Researcher: The target is a universal stress protein from Chlamydiota, and the binder is a 90-residue minibinder. The target sequence is: MYQTILVALDLVKTETCPVLKKARELQKLTGGKIHLIHVVEQFYTYDTPPYPFDLNEIQDQVIEAAEEKLGKVAEEFNVPESRRYVPVGSAKERILEAAQEIKADLIVVGSHSRQGISYLILGSTANGVLHGATCDVLAVRAQ
The starting binder sequence is: GRIELSRTPDVVIYLEQVPPRGDPGRLRFQVTLERNGRAIIVLNIDDVPSLDDALAFAGRNFALLVEVLPDFRDPLREAIDRIERLRAAQ

The predicted pose of the binder on its target:
Amino acid sequence: MYQTILVALDLVKTETCPVLKKARELQKLTGGKIHLIHVVEQFYTYDTPPYPFDLNEIQDQVIEAAEEKLGKVAEEFNVPESRRYVPVGSAKERILEAAQEIKADLIVVGSHSRQGISYLILGSTANGVLHGATCDVLAVRAQ
Amino acid sequence: GRIELSRTPDVVIYLEQVPPRGDPGRLRFQVTLERNGRAIIVLNIDDVPSLDDALAFAGRNFALLVEVLPDFRDPLREAIDRIERLRAAQ
């Protein structure tokens, strides 16, 4: 029961802390291992060369910044570097791919809704993960 | 229509809704960072349920960009602040 837990983080403090805290509470109950993932979005430009900047270098620097931010959160929760992932692409696709590769039996995602009390509308990542996952998904409300 | 998130003499950051790809109830947006009229960075925001989710998505990416684009720090911080105000007004 929940021995390999993949936690998807958006690296925003108000949403990251509740998600990771909930995953840690569950991990303490199951004795499982937490893996952390943050997906960096692909950047584009419509302009033609020569550019005043190197888009690939900017992309690499964003990855490095994300790795640093994820590392700080991971250290706080004692998640080793071998269980941290910062892929580039579509968040829902990369999360599902990572879950498959590590054989996760639980994916933990944040949910955020500003809708009224009558229903919860999931964000793009949580919705895509829920529909595409072949394991259990826990959507943690951020408050 | 486009939502202007930040404007300086040489930088404009804005978000606009773009045509959907056929999924009803799901929206598509695009964020553009322009300098001197040229699109430097474009971020596609697909499959979101609302403008609020698109703004949250943009803000997360701006928080990373502000660390790697020091020459754009002020307009990116202004855009983040604008997003927070727009989301609070929802």
Where does the binder sit?

Modeller: It covers the target's Glu41–Asp47 loop, rich in aromatic residues, and the neighbouring helix from Leu55 to Lys69. The binder's strand 4 lies along the loop, with Ile41 and Leu43 on the target's Phe43. Its helix 1 reaches the target's helix through Leu64 and Val68. Near the target's Ser124, binder Asp47 forms a salt bridge with target Lys92. The structures and the binding effects alike come from computation; nobody has measured them.

Researcher: Take R38E+A39P+I40V+L64I first: three neighbouring loop edits and one in helix 1.

Modeller: Predicted affinity is much lower, so the start remains the incumbent. Arg38 forms a salt bridge with the target's Asp47, Ala39 a backbone hydrogen bond to Thr45, Ile40 packs against Phe53, and Leu64 covers Val62 and Lys69. In the mutant, the model finds no docking it trusts. Glu38 would put negative charge near Asp47, a likely part of the problem, but the four edits can't be separated.

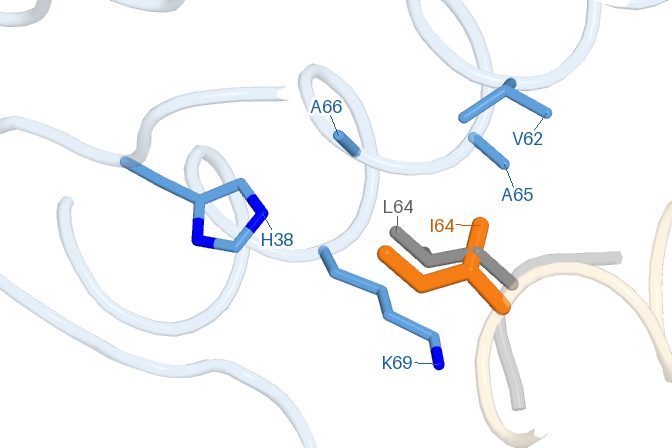
L64I on the binder, with the old side chain in gray, the new one in orange and the target's His38, Val62, Ala65, Ala66 and Lys69 in blue. In every panel, a dashed line is a polar contact in that particular model; the text goes by what most predictions agree on, which may be fewer bonds.

Researcher: What does R38K+V48T+V68P+R87K do, with edits in the loop, strand 4 and both helices?

Modeller: This combination is expected to hurt badly, and the incumbent stays. Arg38 holds the target's Asp47, Val48 only grazes Ser124, Val68 packs on Gln61 and Val62, and Arg87 has no lasting contact. The mutant's docking is too uncertain to read. Lys38 keeps the positive charge, so charge loss can't be the reason; proline within a helix, at 68, is a plausible suspect.

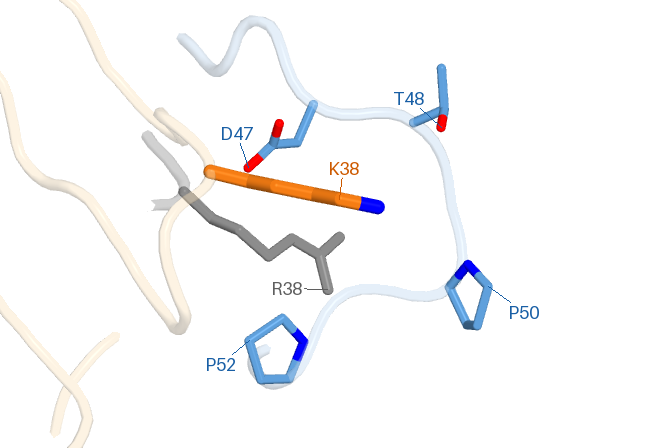
R38K laid onto the earlier design's pose, with the target's Asp47, Thr48, Pro50 and Pro52.

Researcher: And I41T+R87M, one edit in strand 4 and one in helix 2?

Modeller: Predicted affinity falls a long way, leaving the incumbent in place. Ile41 packs on the target's Phe43, while Arg87 has no steady contact. With both edits, the model no longer commits to a binding arrangement. Threonine is more polar than isoleucine and probably suits an aromatic neighbour less well, though R87M isn't tested apart.

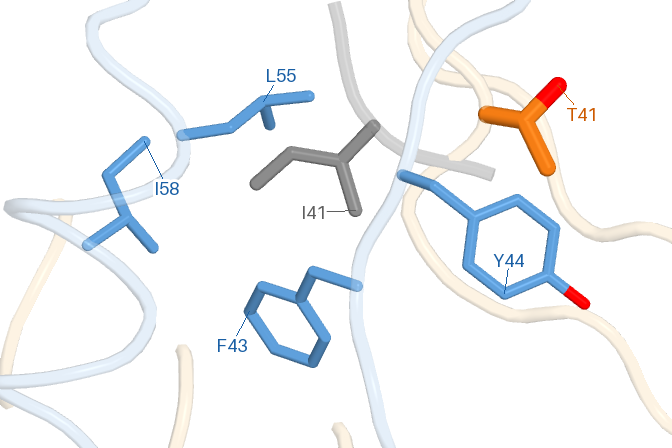
I41T on the binder, with the target's Phe43, Tyr44, Leu55 and Ile58.

Researcher: How about R38E+R60M+L64F+V68L, which is mostly a helix 1 mutant?

Modeller: Much lower predicted affinity again, and no change of incumbent. Besides Arg38's salt bridge to Asp47, the edits replace Arg60, which packs on the target's Asp10 and Val12, and two aliphatic residues on its helix, Leu64 and Val68. No dependable pose emerges. Reversing the charge at 38 may contribute, but the set doesn't isolate it.

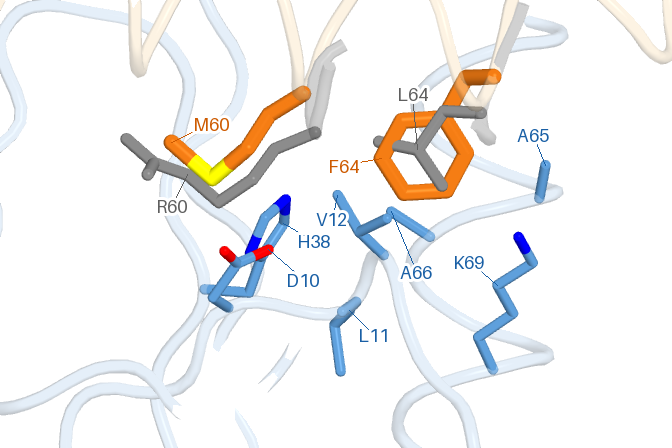
L64F and R60M on the binder, with the target's Asp10, Leu11, Val12, His38, Ala65, Ala66 and Lys69.

Researcher: Next is I40P+V42A+L43I+F62Y, centred on strand 4, with one helix 1 edit.

Modeller: Predicted affinity is higher, and this mutant becomes the incumbent. Pro40 gives up Ile40's packing on the target's Phe53 but makes a backbone hydrogen bond to Thr45, replacing Ala39's. Ala42 keeps the backbone pairing with Tyr44, and Ile43 still covers Glu41 and Phe43. Residue 62 has no steady contact either way. Binder Arg35 and Arg38 now both form salt bridges with Asp54, and those opposite charges may account for some of the gain. No single edit can claim it.

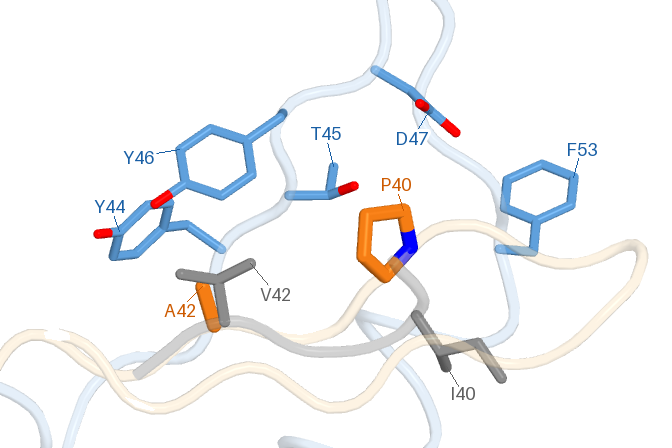
V42A and I40P on the binder, with the target's Tyr44, Thr45, Tyr46, Asp47 and Phe53.

Researcher: On that background, what about Q30R+R60S, in strand 3 and helix 1?

Modeller: The pair is expected to help, and it is carried forward. The contacts don't show why. Gln30 loses its hydrogen bond to the target's Tyr46, and Arg30 finds no steady partner. Arg60 had a salt bridge with Asp10; Ser60 merely brushes Asp10 and Val12. Elsewhere, binder Leu65 gains packing on Val62 and Val68 on Ala65, while Pro49 and Arg26 lose contacts.

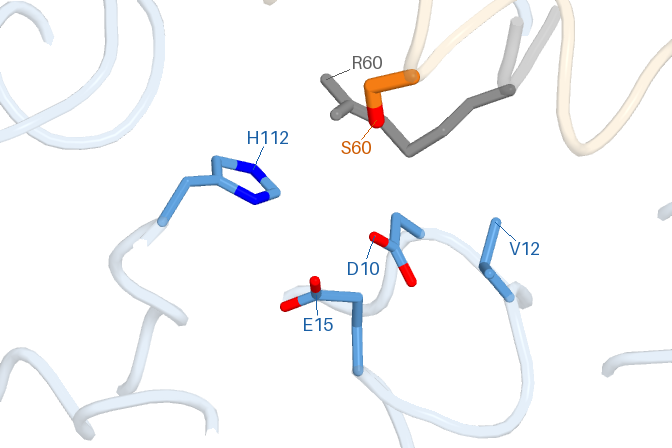
R60S on the binder, with the target's Asp10, Val12, Glu15 and His112.

Researcher: F57I is a single edit in helix 1. Its outcome?

Modeller: Higher predicted affinity, giving a new incumbent, and here the credit belongs to one edit. Ile57 still packs on the target's Glu41, as Phe57 does. Around it, binder Asn61 gains a hydrogen bond to Glu41's backbone, and Leu64 packs on Val62 and Ala65, although Leu65 and Val68 lose some contacts. The smaller side chain perhaps lets this part of the helix settle better.

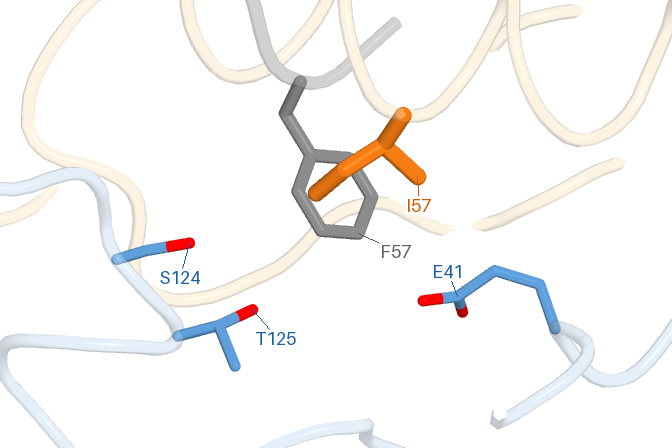
F57I on the binder, with the target's Glu41, Ser124 and Thr125.

Researcher: Then N44L alone, in strand 4?

Modeller: Predicted affinity is essentially unchanged, so the incumbent stays without this edit. Asn44 and Leu44 both pack on the target's Tyr44. The mutant also gains a hydrogen bond from binder Tyr14 to Tyr46, with no net benefit predicted. Tyr44 seems to tolerate either a polar or an aliphatic neighbour.

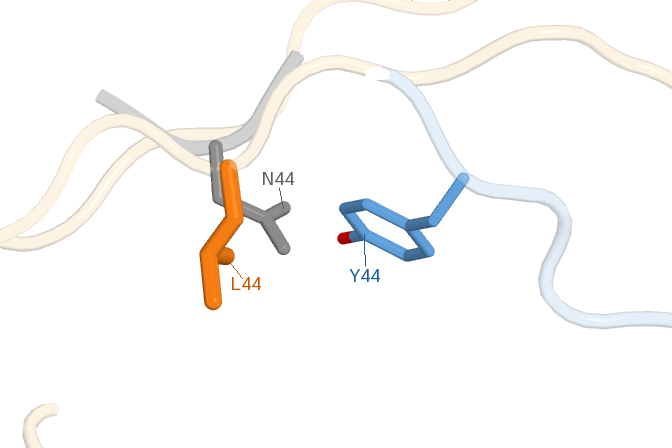
N44L on the binder, with the target's Tyr44.

Researcher: I41V returns to strand 4 with a slightly smaller side chain.

Modeller: No real difference is predicted, and the incumbent keeps Ile41. Isoleucine packs on the target's Phe43, Leu55 and Ile58; valine retains the first two and loses Ile58. Both are nonpolar, which probably matters more here than the small difference in size.

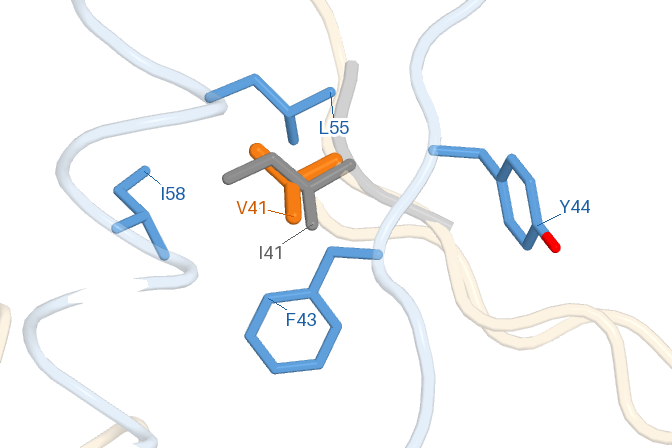
I41V on the binder, with the target's Phe43, Tyr44, Leu55 and Ile58.

Researcher: What of Y14V+I43R+A88Q, with edits in strands 2 and 4 and helix 2?

Modeller: It is expected to hurt severely, so it is dropped. Arg43 still touches the target's Glu41 and Phe43, but binder Ile57 and Asn61 lose their contacts with Glu41. Tyr14 only skims Tyr46 beforehand, and residue 88 touches nothing steadily. A charged side chain in place of isoleucine beside Phe43 is a likely cause, though not an isolated one.

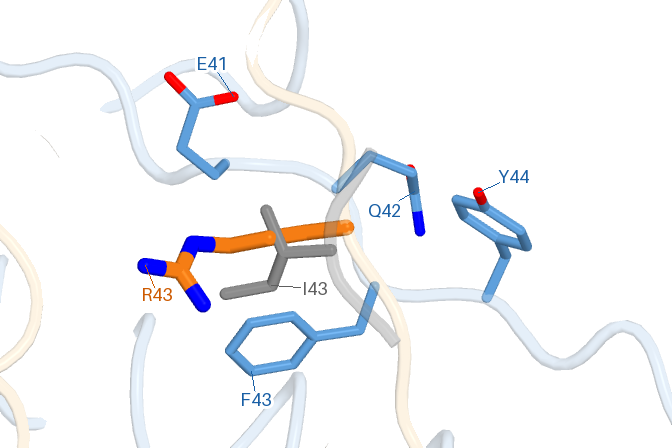
I43R on the binder, with the target's Glu41, Gln42, Phe43 and Tyr44.

Researcher: N44L comes back alongside two others: N44L+P49M+D52S, running from strand 4 into helix 1.

Modeller: Predicted affinity is higher, and all three edits enter the incumbent. Pro49 hardly meets the target's Ser124, whereas Met49 packs on Ser124 and Asn127 and makes a backbone hydrogen bond to Ser124. Asp52's slight contact with Arg114 disappears with Ser52. Since N44L alone is neutral, the gain probably needs P49M, D52S or both; methionine's longer side chain offers more to pack with.

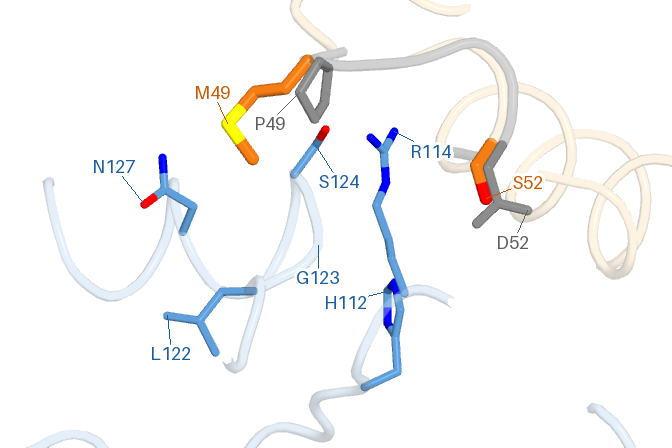
P49M and D52S on the binder, with the target's His112, Arg114, Leu122, Gly123, Ser124 and Asn127.

Researcher: Consider R30A+R35M+A42P+E67Q, spread over strands 3 and 4 and helix 1.

Modeller: Far lower predicted affinity; the incumbent holds. Met35 packs on the target's Phe53 but loses Arg35's salt bridge with Asp54, and Gln67 loses Glu67's with Lys69. Pro42 keeps the contacts of Ala42, while Arg30 barely meets the target to begin with. Losing two charge pairs may weaken the mutant, but the blame can't be divided.

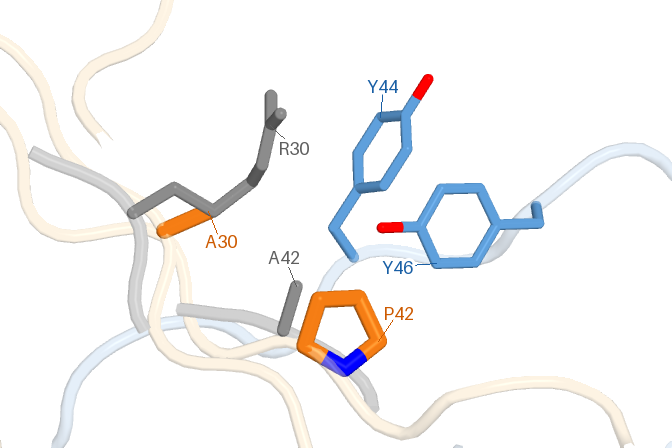
A42P and R30A on the binder, with the target's Tyr44 and Tyr46.

Researcher: S52Y+D53L+Q90N alters the start of helix 1 and the chain's end.

Modeller: A large drop in predicted affinity, with the incumbent retained. Asp53 packs on the target's Gly123 and Ser124 and hydrogen-bonds to Ser124, including its backbone. Leucine can't replace those side-chain hydrogen bonds, a reasonable partial explanation. Ser52 and Gln90 have no steady contacts, and the mutant's pose is unreliable.

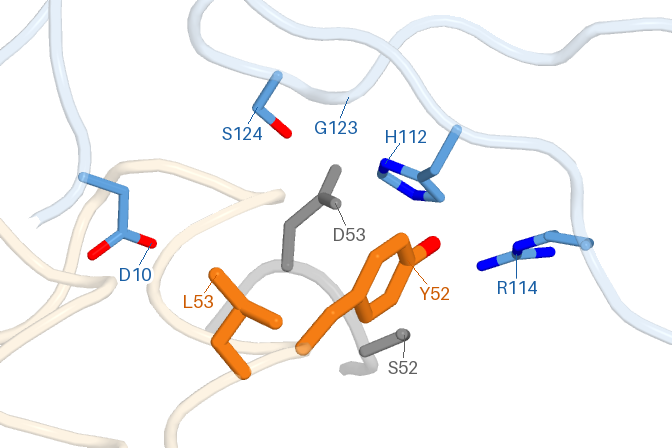
D53L and S52Y laid onto the earlier design's pose, with the target's Asp10, His112, Arg114, Gly123 and Ser124.

Researcher: I43L+D53G tests two of those positions again. What follows?

Modeller: Predicted affinity is lower, though not drastically, and the incumbent stays. Leu43 keeps Phe43 but loses the target's Glu41. Gly53 has no side chain to hydrogen-bond with Ser124 and only grazes it, and Met49 stops packing there too. The lost polar contacts probably matter, but I43L may share the cost.

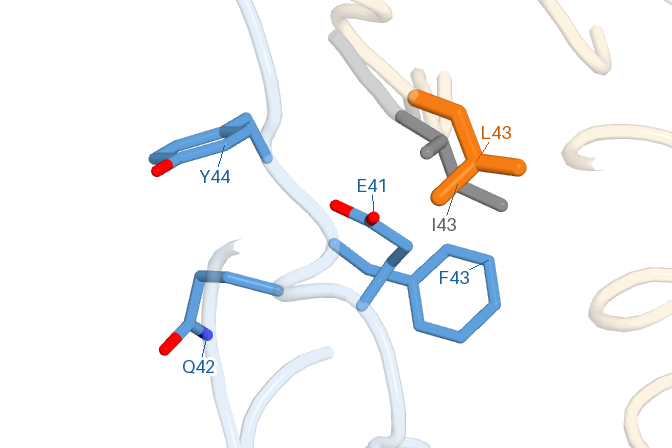
I43L on the binder, with the target's Glu41, Gln42, Phe43 and Tyr44.

Researcher: E67R reverses a charge in helix 1. Does it matter?

Modeller: Hardly: predicted affinity stays level, and the incumbent keeps Glu67. Glu67 pairs with the target's Lys69; Arg67 instead forms a salt bridge with Glu68 and packs on Lys69. One charge pair appears to stand in for another, even though binder Leu64 loses its contact with Lys69.

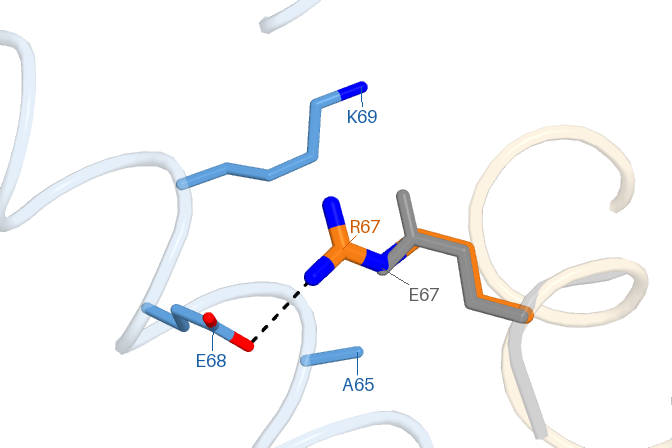
E67R on the binder, with the target's Ala65, Glu68 and Lys69.

Researcher: And L65Y, also a single edit in helix 1?

Modeller: It is expected to hurt a great deal, and the incumbent is unchanged. Tyr65 still packs on the target's Phe43 and adds Val62, yet binder Met49 loses Ser124 and Asp53 loses its packing on Gly123. The larger, more polar side chain may disturb the fit, but the contacts alone don't explain so large a fall.

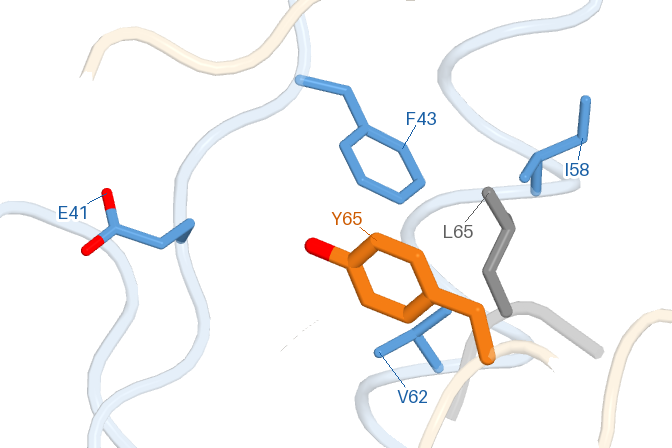
L65Y on the binder, with the target's Glu41, Phe43, Ile58 and Val62.

Researcher: Which design stands at the end?

Modeller: The N44L+P49M+D52S mutant, which also carries the edits accepted before it. Its predicted affinity is far higher than the start's, and its modelled interface is confident.
The final binder sequence is: GRIELSRTPDVVIYLEQVPPRGDPGRLRFRVTLERNGRAPIAILIDDVMSLSDALAIAGSNYALLVEVLPDFRDPLREAIDRIERLRAAQ

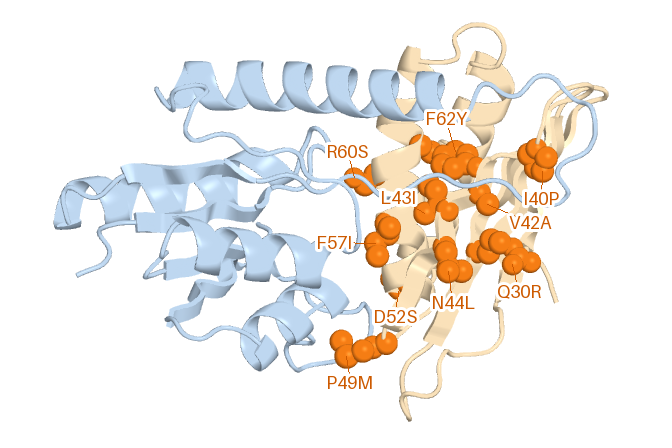
The whole final complex, with the target in pale blue, the binder in pale orange and the side chains that differ from the start as orange spheres.

Researcher: So what does this target want from a binder?

Modeller: The predictions favor a nonpolar strand against the aromatic loop. At 41, isoleucine and valine are equally good, while threonine appears only in a failing pair. At 43, isoleucine sits in the best design; arginine and leucine appear only in losing combinations. Position 44 is tolerant.

On helix 1, isoleucine is preferred over phenylalanine at 57, and leucine over tyrosine at 65, both shown by single edits. Leu64 and Val68 cover the target's helix, but their replacements are never tested alone.

Near Ser124, keep a side chain at 53 that can hydrogen-bond: aspartate does, and the mutants with leucine or glycine there fare worse, in company with other edits. Met49 looks useful beside it.

For charge, arginines at 35 and 38 suit the target's Asp54. At 67, either sign works, because Lys69 and Glu68 are adjacent. Not every charge pair pays, though: the mutant that gives up Arg60's link to Asp10 is still predicted to improve.

What to avoid, then, is polarity or charge facing Phe43, extra bulk at 57 or 65, and, more tentatively, negative charge at 38 or proline at 68.